Tuning a nanobody against a Clostridium flavodoxin domain-containing protein

A phenylalanine on a strand, close to a helix rich in glutamates and hydrophobic residues, marks the site studied here on a flavodoxin domain-containing protein from Clostridium. The binder is a 113-residue nanobody. Every structure and every change in binding below is a computed prediction, with no measurement to confirm it.

Target sequence: MGGDLVKKLLLFISSYEGEKSNSYYIANYIEKKLLGKVECTKILLSDKVIDGIKDKVRKCDNVIFITSLRKDEFNRISKMFLEAIREENKNKEHNKEIKFSAILNGDVEVLSGVEKIEKLLENCMEICNKKYIVWQKGIGVLAKLNLWESGLENNALEYDQLEIELEMFCQDIVNEKRYHHNSFAIPKKGSGFFKFINNKIKQFT

Starting nanobody: QVQLQESGGGLVQPGGSLRLSCAASGTDYPLLYMGWYRQAPGKERELVASIFRNGYILYAESVEGRFTISRDNVKNTLYLQMNSLKPEDTAMYYCRDYSTFSWGQGTQVTVSS

In silico complex, binder last:
Amino acid sequence: MGGDLVKKLLLFISSYEGEKSNSYYIANYIEKKLLGKVECTKILLSDKVIDGIKDKVRKCDNVIFITSLRKDEFNRISKMFLEAIREENKNKEHNKEIKFSAILNGDVEVLSGVEKIEKLLENCMEICNKKYIVWQKGIGVLAKLNLWESGLENNALEYDQLEIELEMFCQDIVNEKRYHHNSFAIPKKGSGFFKFINNKIKQFT
Amino acid sequence: QVQLQESGGGLVQPGGSLRLSCAASGTDYPLLYMGWYRQAPGKERELVASIFRNGYILYAESVEGRFTISRDNVKNTLYLQMNSLKPEDTAMYYCRDYSTFSWGQGTQVTVSS
Repeated sequence: MGGDLVKKLLLFISSYEGEKSNSYYIANYIEKKLLGKVECTKILLSDKVIDGIKDKVRKCDNVIFITSLRKDEFNRISKMFLEAIREENKNKEHNKEIKFSAILNGDVEVLSGVEKIEKLLENCMEICNKKYIVWQKGIGVLAKLNLWESGLENNALEYDQLEIELEMFCQDIVNEKRYHHNSFAIPKKGSGFFKFINNKIKQFT
Repeated sequence: QVQLQESGGGLVQPGGSLRLSCAASGTDYPLLYMGWYRQAPGKERELVASIFRNGYILYAESVEGRFTISRDNVKNTLYLQMNSLKPEDTAMYYCRDYSTFSWGQGTQVTVSS
């Protein structure tokens, strides 16, 4: 698999409860949409895996970092991953461009606001450069913790924007589009999730 | 490649009003995720208000009830109506496009007797 004929994509997942997380669900959704088009590998980040991150990144074409947020900051494993990327981006002997994207999903019940997700996305972009590990796209998601239990299809009335954004993102990967605008998946106006945010902030009608 | 240009700042007395505008150009997509920030001398830039595609709006606590964010998608323009202005509102005001992490150049608001 060392040829240029097949794109290699690494999905790095950081979450609090491993496979029982919206981040892992999002990774599975992306993997399914890219099946047969891109060689995808999912890597659930942990202390056991973190030391090998740079070697894996050097061998791929695309990195997608998917993390859960339960605070207005990255958790420890996410911070370690991002520092490893920052350090690798200083490598002067790189021989190809690696595309980097980030999907940050915030728990609506504990985050102070969606603008915090935007700031953390900017922090991810700032570790990238223009020559080696290059920023492609950020996706901010405001969702309940248990989306993985019921799936996007069962939450379509609340989360139709997330499915659209993920589909567009996958199409851009397949088509090798260089520029992606950041996007944000927030629940539909009038949904139960939207009303929860409005009541918490007291700003919506 | 988006360019953001703020206008509408100026000198105003306490209790007065100003309306800021942020015109966006150099893009063929709608401005779905926007915000206003401000920076007073010697302080960090802080969020004032945000507006997202589905009508989600957030205000900083210090301006809630006095400031109103809105946008005109036909004109590709973001607005900030500022009422009941206080000396503490004195700052350079910036608009931000979250889609591209882009900033405008800023417009100065000074609230002084």

Numbering runs sequentially along each chain and follows no antibody scheme. Mutations are always in the nanobody, and each mutant is built from the best design so far and compared with it.

1. Q: Y59 in CDR2 has no steady target contact, while F101 in CDR3 lies against target E118, L121, E122, M125, W135 and N182. Is the predicted effect of Y59A/F101G on affinity enhancing, neutral or detrimental?
A: Strongly detrimental, and the starting design stays. No reliable binding pose emerges. Stripping the ring from a partly hydrophobic patch is a likely cause, though the two mutations are not separated.

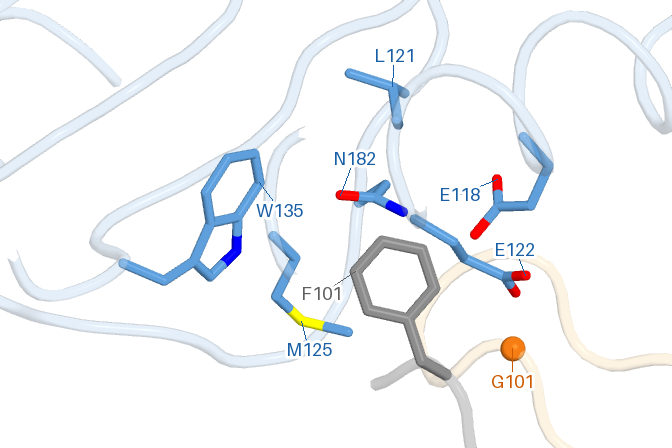
F101G is shown with target E118, L121, E122, M125, W135 and N182, with the old side chain gray, the new residue orange and target residues blue. Only one of the repeated predictions is pictured each time, with dashes for its possible hydrogen bonds; only those that persist from model to model count as bonds in the text.

2. Q: Y59A/F101G's positions change again in Y59N/F101A, which puts asparagine at the non-contacting site and a methyl group where the ring meets target L121 and M125. What is the net effect on predicted binding?
A: A large net loss. The nanobody cannot be placed with confidence. Alanine is probably too small to cover the patch, but Y59N may also contribute.

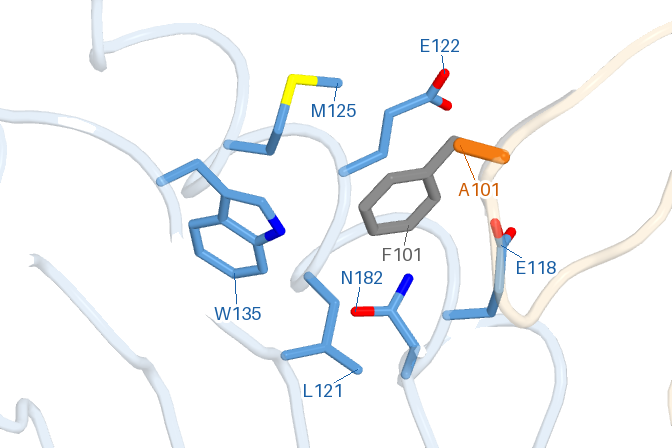
F101A is laid onto the earlier pose beside target E118, L121, E122, M125, W135 and N182.

3. Q: Y33 in CDR1 rests on target S183 and F184 and hydrogen-bonds to the F184 backbone. How is Y33D expected to fare?
A: It fares better and becomes the best design so far. D33 only grazes target N182, S183 and F184, and the pose shifts. In the nanobody framework, Y37 gains a hydrogen bond to target E118 and L47 reaches target V114, while nanobody Y98 loses its backbone hydrogen bond to target N182. The smaller side chain may let the framework settle against the helix.

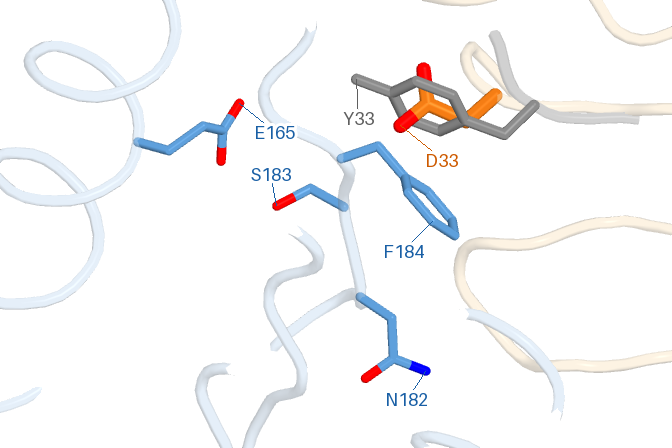
Y33D is shown with target E165, N182, S183 and F184.

4. Q: R53 in CDR2 touches target Q161 and forms a salt bridge with E165, while nanobody Y59 now brushes target L111. How would you classify the modelled effect of R53F/Y59R on affinity?
A: Strongly detrimental, with no dependable pose. Phenylalanine cannot pair with the glutamate's charge, which may explain part of the loss, although the new arginine could also be responsible.

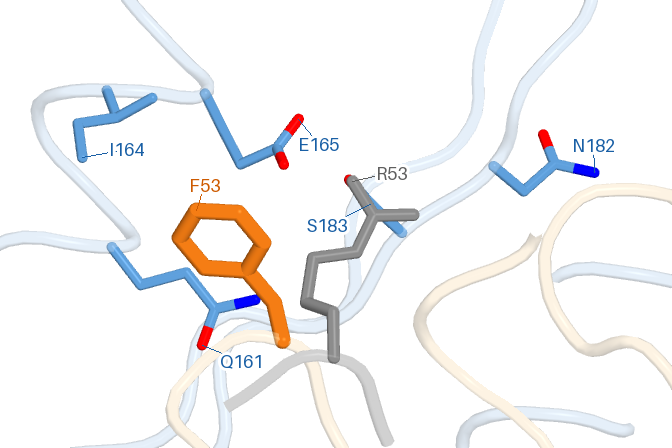
R53F is shown with target Q161, I164, E165, N182 and S183.

5. Q: Nanobody D33 skims the target around F184, and F101 covers target E118, L121, E122, M125 and N182. What does D33V/F101H do to computed binding overall?
A: It brings a large net loss, and no convincing complex forms. The more polar histidine may suit the leucine and methionine poorly, but this mutant cannot distinguish that from an effect of valine.

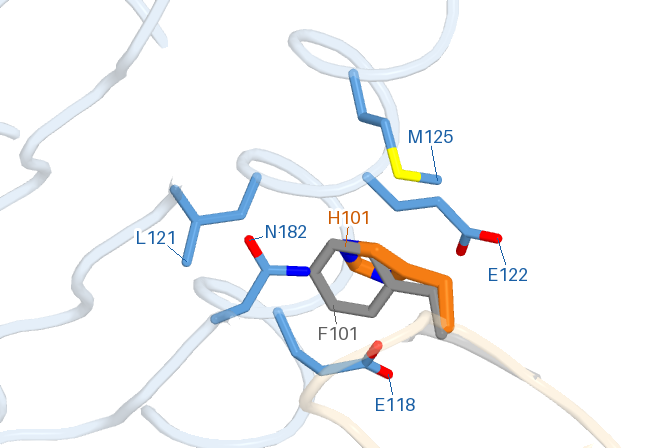
F101H is laid onto the earlier pose beside target E118, L121, E122, M125 and N182.

6. Q: F52 in CDR2 sits against target V114, F184 and I186. How does F52R fare in the prediction?
A: It fares far worse, and its placement is uncertain. These target residues form a hydrophobic surface spanning helix, strand and loop, where burying a charge is probably costly.

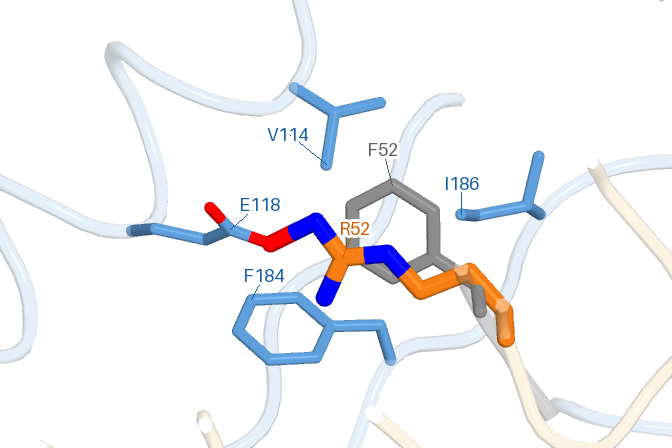
F52R is shown with target V114, E118, F184 and I186.

7. Q: F52Q replaces the same ring on target V114, F184 and I186 with an uncharged amide. Is that enhancing, neutral or detrimental for predicted affinity?
A: Strongly detrimental, again without a reliable pose. Charge alone therefore seems not to explain the sensitivity here, and losing the ring's nonpolar surface is a likelier common cause.

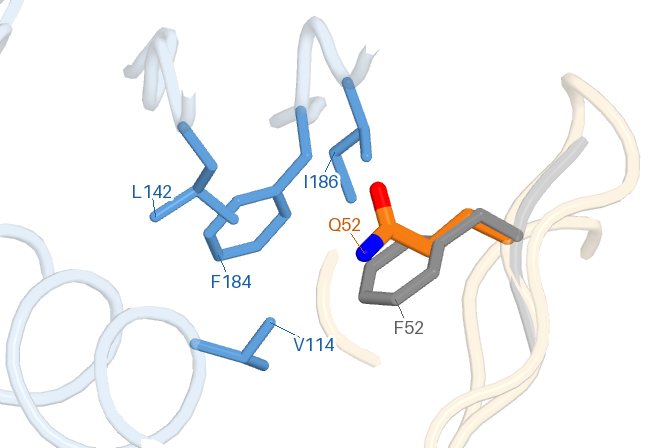
F52Q is laid onto the earlier pose beside target V114, L142, F184 and I186.

8. Q: L58 in CDR2 contacts target V110, L111 and V114. What net change in binding is expected from L58F?
A: A net loss. F58 keeps only V114, and the pose moves. Nanobody Y29 and T100 engage target H181, and N54 hydrogen-bonds to the target P187 backbone, but the framework loses the Y37 bond to target E118 and the L47 contact with target V114. The bulkier ring may push the nanobody away from the helix.

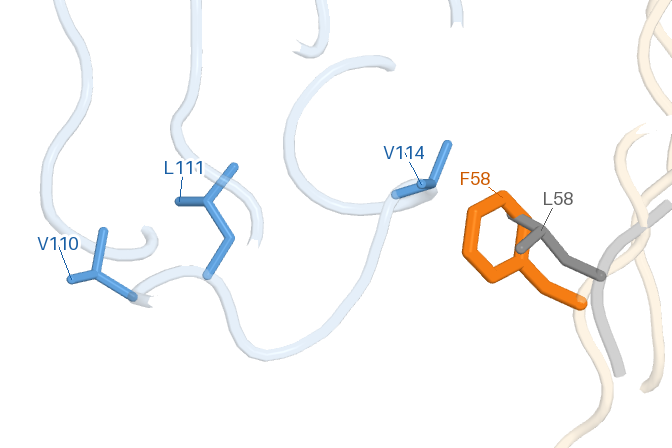
L58F is shown with target V110, L111 and V114.

9. Q: Nanobody R53 lies along target Q161 and pairs with E165. How does R53N compare with the best design so far in modelled binding?
A: It fares worse. N53 hardly reaches Q161, the salt bridge disappears, and nanobody L47 leaves target V114. As with phenylalanine here, the missing positive charge is a plausible cause, and asparagine also lacks arginine's reach.

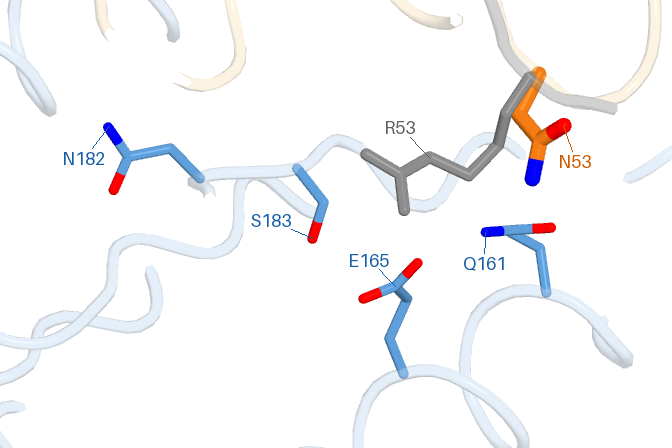
R53N is shown with target Q161, E165, N182 and S183.

10. Q: In CDR3, R96 forms salt bridges with target E118 and E122, while S99 touches target H181 and hydrogen-bonds through its backbone to N182. How would you classify R96Y/S99Y for predicted affinity?
A: Strongly detrimental, with no trustworthy pose. Tyrosine at 96 removes the charge facing the glutamates, and tyrosine at 99 may crowd the backbone pairing. Either could account for the result.

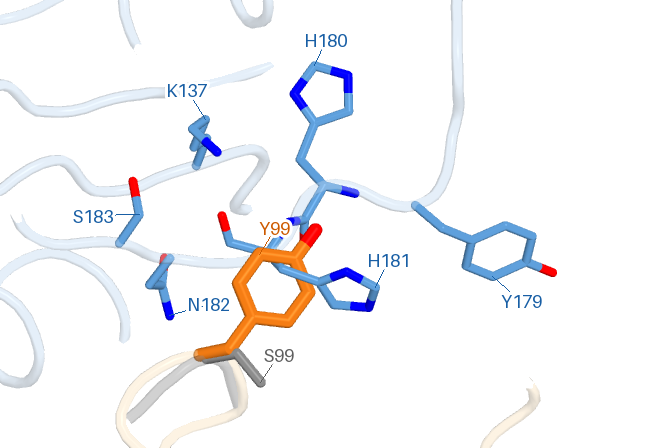
S99Y is laid onto the earlier pose beside target K137, Y179, H180, H181, N182 and S183.

11. Q: Y56 in CDR2 leans on target V110 and I186. What is the net effect of Y56V on computed binding?
A: A net gain, so Y56V is carried forward with Y33D. V56 keeps I186 and gives up V110, while nanobody L58 loses target V114. A small hydrophobic side chain seems sufficient, but the contacts do not explain the improvement.

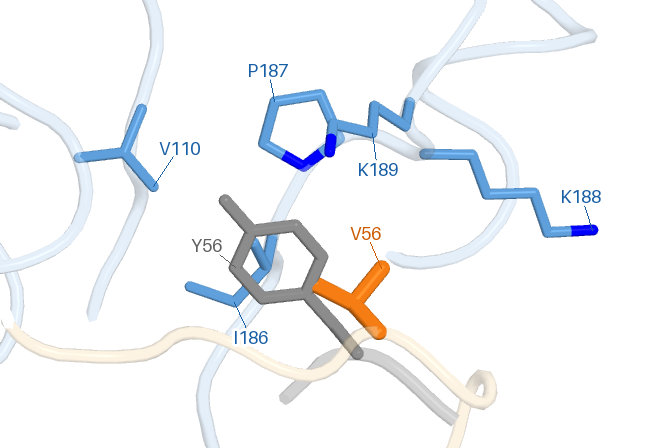
Y56V is shown with target V110, I186, P187, K188 and K189.

12. Q: Nanobody F52 still spans target V114, F184 and I186. How is F52L, with its aliphatic side chain, predicted to fare?
A: It fares far worse and finds no settled pose. Taken with arginine and glutamine, this suggests that hydrophobicity is not enough and that the ring's size and flat shape matter.

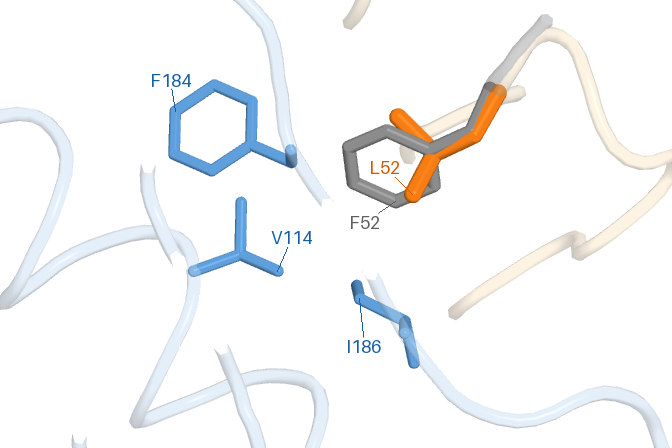
F52L is shown with target V114, F184 and I186.

13. Q: Nanobody F101 contacts target E118, L121, E122, M125 and N182. Is F101H on its own enhancing, neutral or detrimental for modelled affinity?
A: Strongly detrimental, with no confident placement. Histidine is thus harmful without D33V. The patch appears to need a substantial nonpolar side chain, consistent with the glycine and alanine mutants.

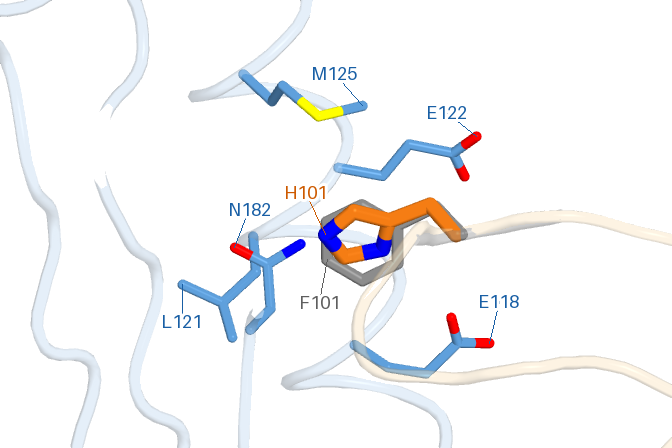
F101H is overlaid on the earlier pose with target E118, L121, E122, M125 and N182.

14. Q: In CDR3, Y98 lies against target V114, E118 and F184, while S99 touches target H181 and bonds to N182. What net effect on binding is predicted for Y98F/S99G?
A: A net gain, and both mutations are kept. F98 retains E118 and F184, and G99 leaves H181 but preserves the backbone hydrogen bonds to N182. Nanobody R53 gains packing against target E165 and S183 and a hydrogen bond to the N182 backbone. Trimming these side chains may allow a closer fit, though neither mutation can be credited alone.

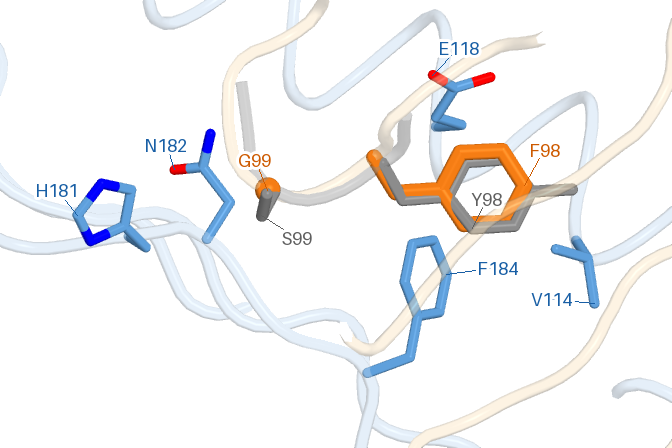
Y98F/S99G is shown with target V114, E118, H181, N182 and F184.

15. Q: Nanobody Y59 grazes target L111, and F101 now rests on target L121, E122, M125, W135 and N182. How would you classify the expected effect of Y59P/F101W on affinity?
A: Strongly detrimental. P59 still grazes L111, and W101 keeps the ring's partners and adds a hydrogen bond to target E118, while nanobody Y37 loses target E115. These contacts do not explain so large a drop. Proline may strain the backbone, or tryptophan may be too bulky.

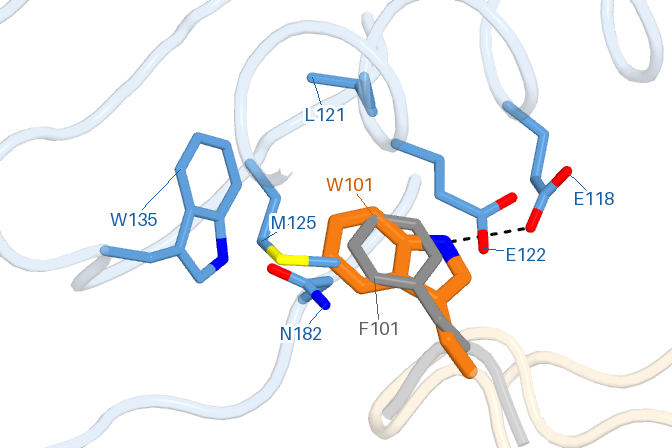
F101W is shown with target E118, L121, E122, M125, W135 and N182.

16. Q: T100 in CDR3 makes only glancing contact with target H181 and N182. How does T100S fare in predicted binding?
A: It fares about equally and is not kept. S100 brushes only N182. Nanobody R53 loses its packing on target E165 and its bond to the N182 backbone, and nanobody N54 loses target K188. The threonine methyl group seems to matter little.

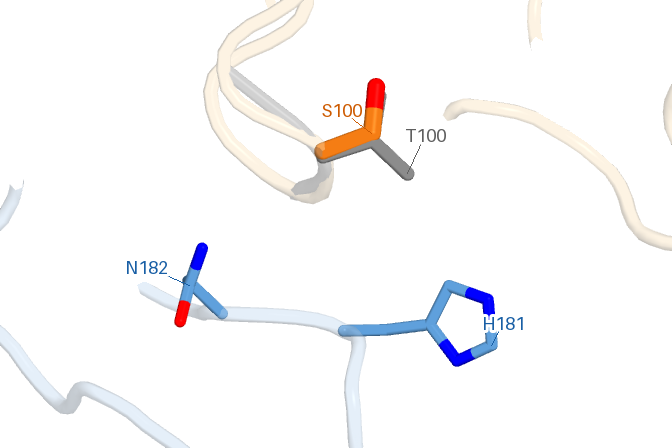
T100S is shown with target H181 and N182.

The best design overall is mutant 14, which carries Y33D/Y56V/Y98F/S99G. It is predicted to bind far better than the starting design, and its interface is modelled with confidence.

Final nanobody: QVQLQESGGGLVQPGGSLRLSCAASGTDYPLLDMGWYRQAPGKERELVASIFRNGVILYAESVEGRFTISRDNVKNTLYLQMNSLKPEDTAMYYCRDFGTFSWGQGTQVTVSS

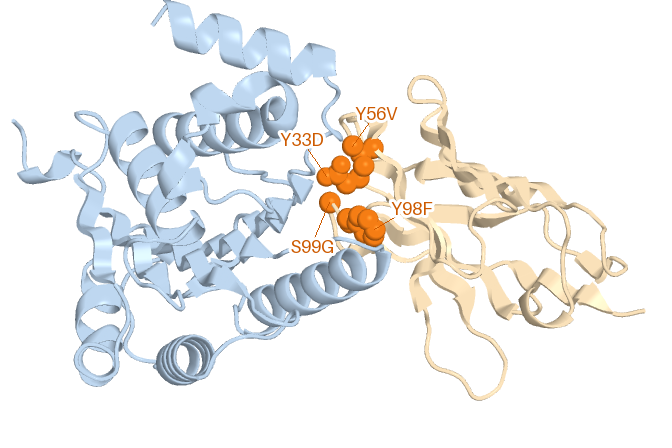
The final complex is shown with the target pale blue, the nanobody pale orange and the side chains that differ from the start as orange spheres.

The predictions favor a binder with phenylalanine at 52, on target V114, F184 and I186, and at 101, on the patch around target L121, M125 and W135. They favor arginine facing the glutamates, with R53 at target E165 and, on less direct evidence, R96 at target E118 and E122. In support, nanobody F98 lies on target E118 and F184, G99 pairs its backbone with target N182, and framework Y37 and L47 meet the helix. Smaller residues are preferred to tyrosine at 33, where aspartate ends up hydrogen-bonded to the target F184 backbone, and at 56, where valine meets target I186 and K188.

The predictions argue against polar or aliphatic replacements at 52, histidine at 101, a short neutral residue at 53 and an aromatic ring at 58. Glycine, alanine or tryptophan at 101 and tyrosine at 96 or 99 also look risky, although each appears only alongside another mutation.